Client: What chemical problem does this site on the MOSC domain-containing protein pose?

Consultant: Its surface mixes greasy and charged side chains. A binder has to cover the former without leaving the latter cut off from both water and a partner. Every structure and binding verdict here comes from computation, not measurement.

Client: The target sequence is: MRVEHIYRYPIKGLTAEALEEVTLKPGECLPHDRRFALAQGDAPFDPAAPSWMQKRHFGCLMANARLALLHTAFDPRSGQLLIRPPEGEPLVGDTRSEAGRAEIAAFLTHFLGEEARGVPRFVEAPGHNFTDVAAKCVSIIGLASLHALEEAAGMRLDPLRFRANVYVSGSHPWAEFDLVGQEIQLGGARLRVFKRIVRCPATEVNPETAERDAKPPKVLREAFGHADLGVYAEVIEGGRLAVGDALEPLQGDMLH

The starting 64-residue minibinder is: DKDELKDAYLKLKFAYKQFREEFDKFEKGKGGKNNPEARKKIIEIFEKFVEAYREFRREIEEAR

Structure prediction before any mutation:
Amino acid sequence: MRVEHIYRYPIKGLTAEALEEVTLKPGECLPHDRRFALAQGDAPFDPAAPSWMQKRHFGCLMANARLALLHTAFDPRSGQLLIRPPEGEPLVGDTRSEAGRAEIAAFLTHFLGEEARGVPRFVEAPGHNFTDVAAKCVSIIGLASLHALEEAAGMRLDPLRFRANVYVSGSHPWAEFDLVGQEIQLGGARLRVFKRIVRCPATEVNPETAERDAKPPKVLREAFGHADLGVYAEVIEGGRLAVGDALEPLQGDMLH
Amino acid sequence: DKDELKDAYLKLKFAYKQFREEFDKFEKGKGGKNNPEARKKIIEIFEKFVEAYREFRREIEEAR
């Protein structure tokens, strides 16, 4: 299998950033992946003592489809965040200051309208990622598996509905499921694949229109008997990962 | 088409590089973040980045 795309998502539920290359570190997500989130006002998230929480505590595409209409760009060197709404002027916000984070929160809260609960906060915490699972991991989707889902759905499905870190080509549908419980070489890094990814209603959201114009979990269940697409992998040994690199199983010798 | 997707990705990468370089100037430049001309420039570069990103996503869909 061959790496076709690498993405990270600096803000939970918001715009993907395409990468040509990235350095993976043991036990970590991609750098800046789900680094920030909009915590709903009733969320018990404490940036001084972070713990993993379910997505319902944050702005997310499952609950807040309109977030797909926003276009964001984050610069980790300066800490600056730009947010382009479908209408109106872009926000230029500073993620490094309390005032800047409050401005970003106010912008997103206004955009959410009635979907906002209490007074939402724009949050980050050192070493914390606002991922859908507690484990720090890399998500991998086989494009052949996505194509099989598209055929069952009878429509094209933008890969970014599924918000994976790595998209690979060059195998049969569902080949990545056979890697669960095995170690892989992914470019210069070694990972352990540990779980299939169960798909949720966030995948119904069209990333361009914000319409819930598809039902991927339902199609998966009806056509394949599961609601899974892609796998999670934990980084065991770090290294450089780039578009065009190979994904290879490390535990393929069945003769022993 | 795979060649069109690669070209769109390279344009996106270039636009992101310009965006980051312009933020460096914005951070270090005269008047800082409150300079109206500096803010206008950042927004202009951001709009070009958004356009390149939309082209890249369209090319992904067309190449599939």

What happens with V50A+R57Y, both in the binder's second helix?

Consultant: The predicted effect is negative. One swap shrinks a greasy side chain and the other trades a charge for a ring, but neither the start nor this mutant docks convincingly, so contacts cannot explain it.

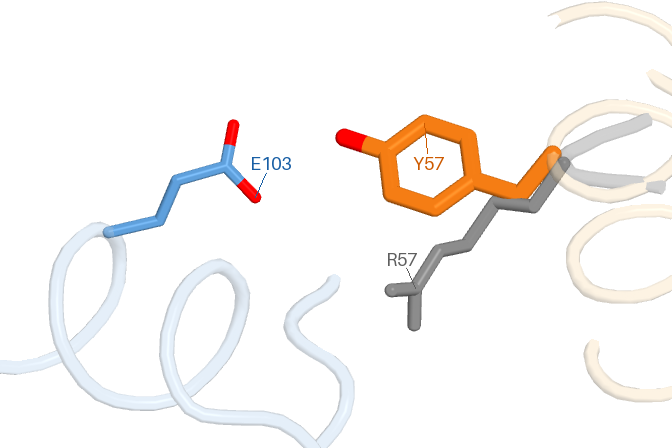
R57Y near target E103, with the old binder laid onto the new pose; the old side chain is gray, the new one orange and target residues blue. Dashes in these pictures mark polar contacts in a single prediction; some don't hold up in repeat predictions, and the text doesn't count them.

Client: And L12H+R58K, one in each helix?

Consultant: That is predicted to boost binding greatly, and it becomes the running best. A credible pose appears, yet binder H12 only grazes target A18 and K58 makes no lasting contact, so the cause is unclear.

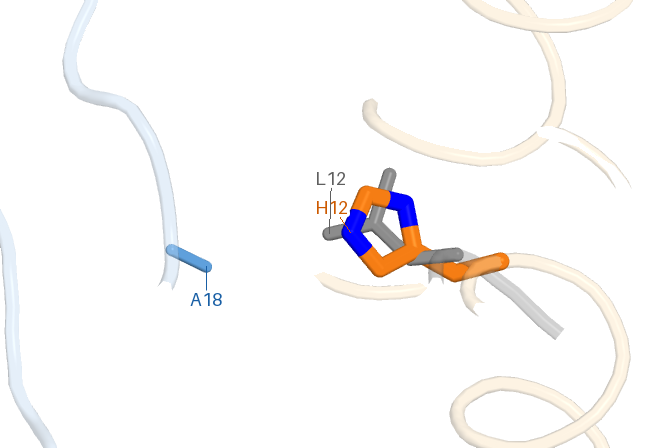
L12H beside target A18.

Client: What about Y53L+R64Y?

Consultant: It is predicted to be very damaging, with no reliable pose. In the running best, binder Y53 lies against target T15 and H71 and hydrogen-bonds to the A16 backbone. The binder's terminal R64 pairs with target E150, bonds to the L157 backbone and rests on P159. Leucine lacks the hydroxyl and tyrosine the charge, so either loss could matter.

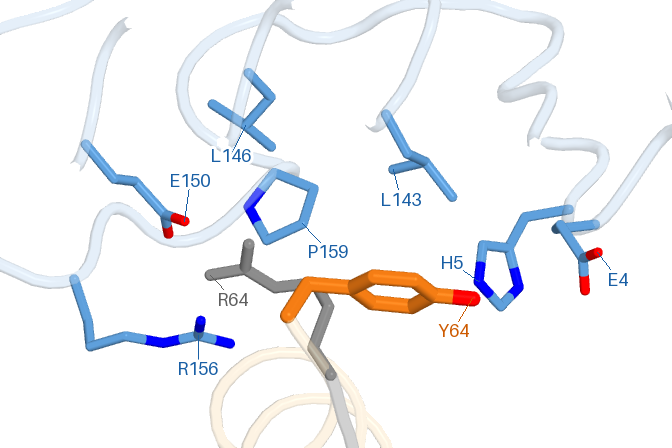
R64Y among target residues including L146, E150, R156 and P159.

Client: Suppose it is I43V+R64Y instead?

Consultant: Again the predicted effect is strongly negative, and docking becomes uncertain. Valine shortens binder I43, which sits against target P90 and V92 from the second helix. Suspicion falls on the shared R64Y, though it never appears alone.

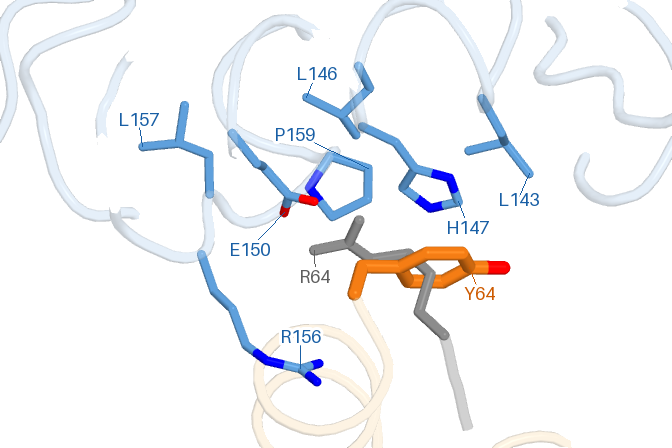
R64Y with target residues including E150, R156, L157 and P159.

Client: How does Y9G+R57L fare?

Consultant: It is predicted to impair binding severely, leaving no dependable pose. Binder Y9 hydrogen-bonds to target E20, while binder R57 bonds to target Y7, pairs with D158 and leans on L160. Leucine cannot supply those polar links, and glycine may also loosen the first helix.

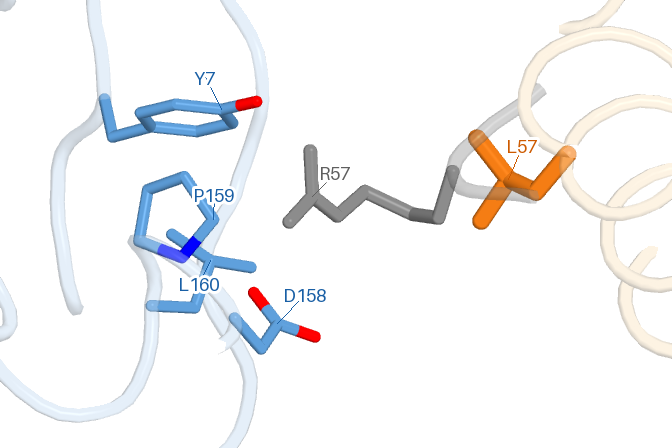
R57L laid onto the earlier design's pose, near target Y7, D158, P159 and L160.

Client: And R20S+R39F?

Consultant: Predicted binding diminishes sharply, and the pose is in doubt. Serine gives up binder R20's salt bridge to target D75, while phenylalanine puts a rigid ring where binder R39 meets target V92. The two effects cannot be separated.

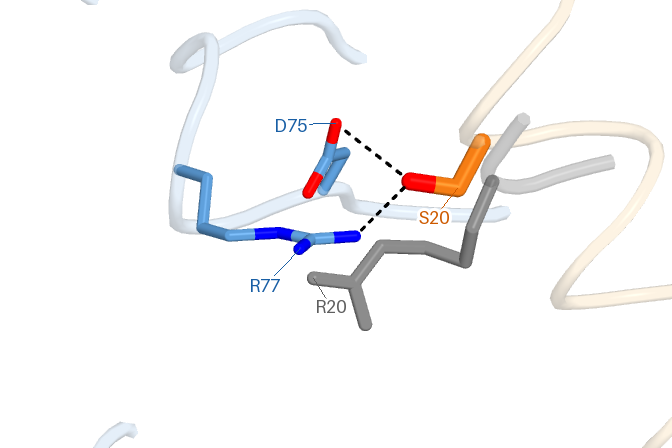
R20S near target D75 and R77.

Client: What does D24V+F46L do?

Consultant: The pair is predicted to be highly damaging, with no settled placement. Binder D24 has no steady partner, but F46, on the second helix, nestles among target H71, A73, L82, I83, R84 and P90. Leucine probably fills that patch less well than a broad ring.

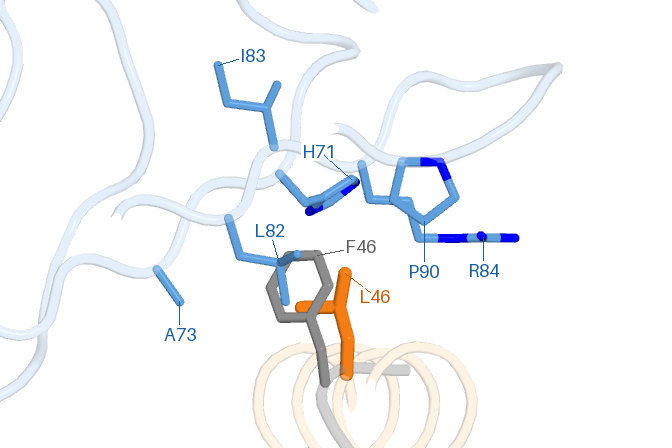
F46L amid target H71, A73, L82, I83, R84 and P90.

Client: What of F23M+F56Y?

Consultant: It is predicted to improve binding greatly, making it the running best. On the first helix, M23 keeps phenylalanine's contacts with target Q80 and L82 and adds D75, perhaps because a flexible chain fits better. Binder 56 just brushes target A18 with either ring. Binder F26 now meets target Q80, as E27 loses its hydrogen bond there. Neither swap can claim sole credit.

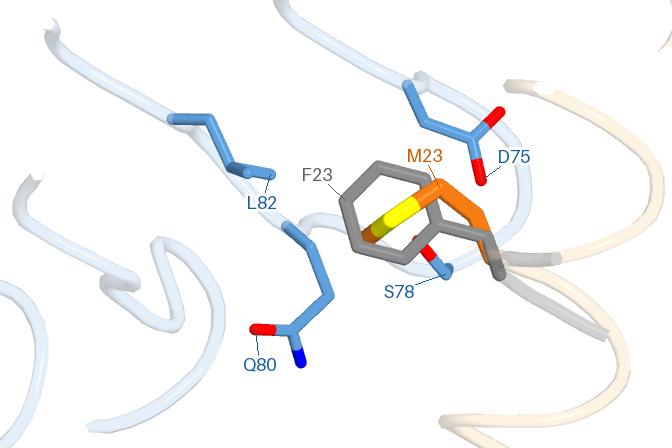
F23M beside target D75, S78, Q80 and L82.

Client: Then M23Y+E61A?

Consultant: The predicted effect is heavily negative, and no trustworthy pose remains. Tyrosine returns a ring to methionine's place, and alanine removes binder E61's salt bridge to target R156. Both are plausible causes.

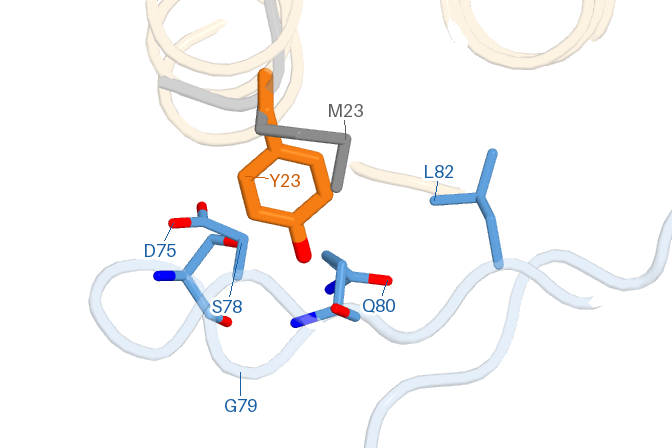
M23Y laid onto the earlier design's pose, near target D75, S78, Q80 and L82.

Client: How about R39K+I43K?

Consultant: It is predicted to be tolerated, and the running best stays. Binder 39 loses a faint touch on target V92, while K43 still lies on P90 and V92, presumably using its greasy stem. The binder's loop residue K33 gains a salt bridge to target D94.

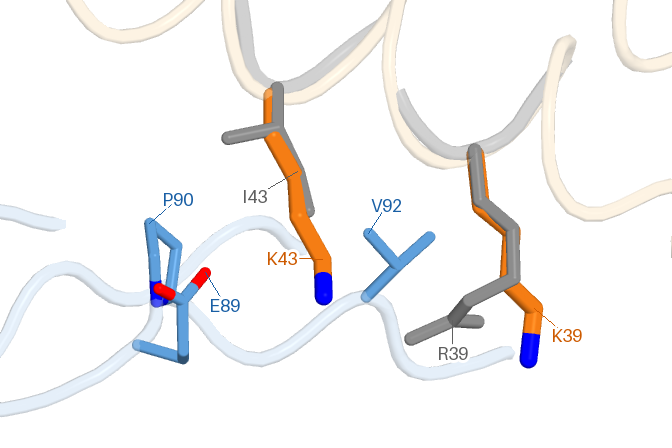
I43K and R39K near target E89, P90 and V92.

Client: And F19H+Y56V?

Consultant: That is predicted to diminish binding steeply, with docking left uncertain. Binder F19, on the first helix, covers target A73 and L82, a greasy spot that may not suit polar histidine. Binder Y56 hardly meets the target, but valine could weaken its helix.

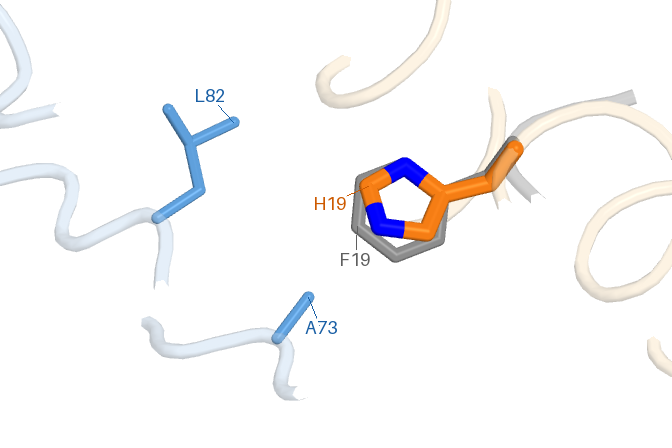
F19H beside target A73 and L82.

Client: What follows from F46R+R57K?

Consultant: Severe impairment of binding is predicted, and the binder lands differently. Its R46 now touches target A105 and A106 and hydrogen-bonds to T109 and the P120 backbone. Its K57 pairs with target E103 instead of D158. A charge likely suits the ring's old patch poorly, and the new contacts apparently do not compensate.

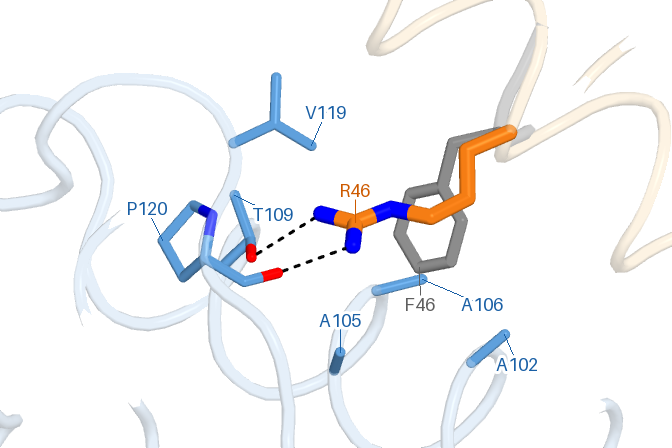
F46R near target A105, A106, T109 and P120, with the old binder laid onto the new pose.

Client: And F19S+I42T?

Consultant: Its predicted effect is strongly negative. Binder S19 lets go of target A73 and L82, although T42 rests on L82, which isoleucine only skimmed. Binder F46 loses target H71, while R54 gains a salt bridge to target E208. Uncovering the greasy spot may be the main cost.

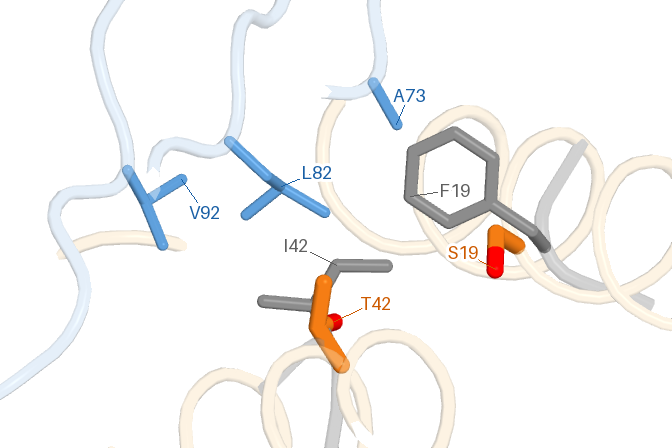
F19S and I42T near target A73, L82 and V92.

Client: What about R20I+D24S?

Consultant: The predicted effect is neutral, so neither swap is kept. Binder I20 still touches target D75 without the salt bridge. Two like-charge encounters also vanish, binder R20 with target R77 and binder D24 with target D75, which may offset that loss.

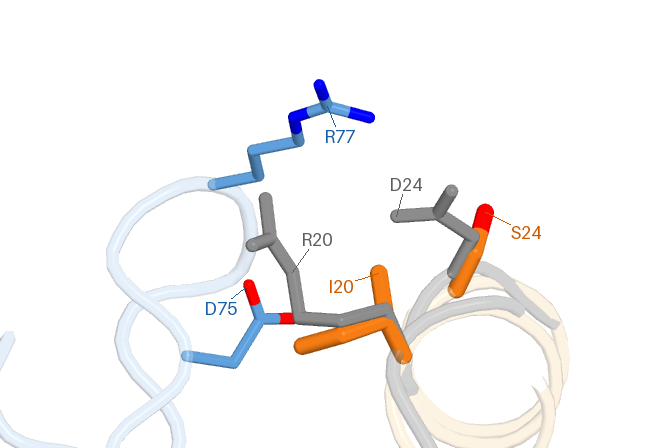
R20I and D24S near target D75 and R77.

Client: How does F19L+R39K turn out?

Consultant: It is predicted to be advantageous and becomes the running best. Binder L19 stays on target L82, and M23 takes over A73. Binder K39 forms a salt bridge with target E89, which it lacked alongside I43K. Binder E27 reaches target Q80 and R96 as F26 leaves Q80. Leucine may keep the spot greasy while letting its neighbors resettle, though either swap could drive the gain.

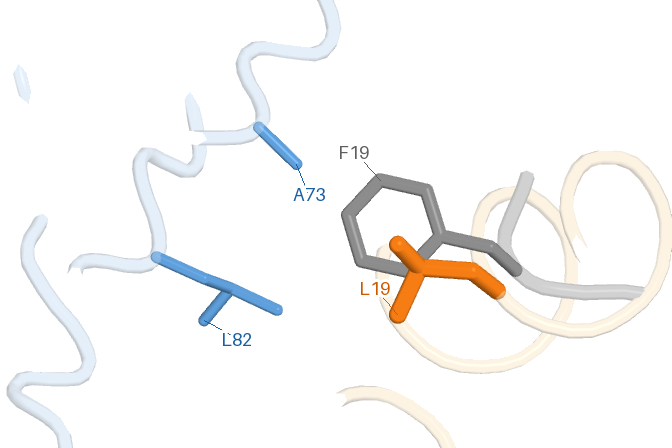
F19L beside target A73 and L82.

Client: And Y9D+M23L?

Consultant: Predicted binding barely changes, so the running best stands. Binder D9 replaces a hydrogen bond to target E20 with a like-charge approach, and L23 keeps target D75 and Q80 but loses A73 and L82. Binder E51 gains a salt bridge to target R84, while R20 loses its own to target D75. The contacts do not explain so little cost.

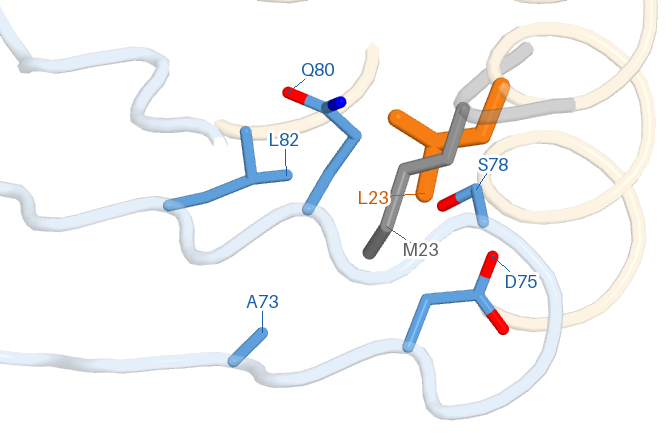
M23L among target A73, D75, S78, Q80 and L82.

Client: Which design is best overall?

Consultant: The one carrying L12H+R58K, F23M+F56Y and F19L+R39K. It has a confidently modelled interface and is predicted to bind far better than the start. Its sequence is: DKDELKDAYLKHKFAYKQLREEMDKFEKGKGGKNNPEAKKKIIEIFEKFVEAYREYRKEIEEAR

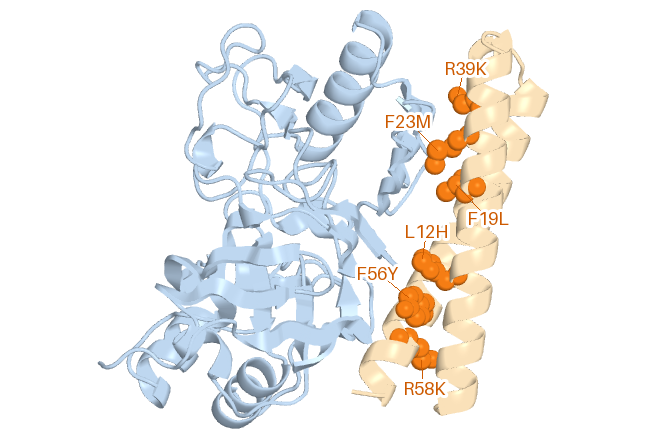
The final complex, with the target pale blue, the binder pale orange and side chains that differ from the start as orange spheres.

Client: So what does this target want from a binder?

Consultant: The predictions favor greasy cover for the target strands around H71, A73 and L82: a broad ring at binder 46, leucine or phenylalanine at 19, and methionine or leucine at 23. Alongside, they favor binder Y53 against the target's A16 backbone and complementary charges, with binder R57, E61 and R64 facing target D158, R156 and E150, and binder K39 facing target E89. Binder 9, 20 and 43 accept some substitutes.

They disfavor polar side chains at binder 19, a smaller or charged one at 46, and removing the charges near the binder's C-terminus. Since the swaps all come in pairs, each single-position preference remains an inference.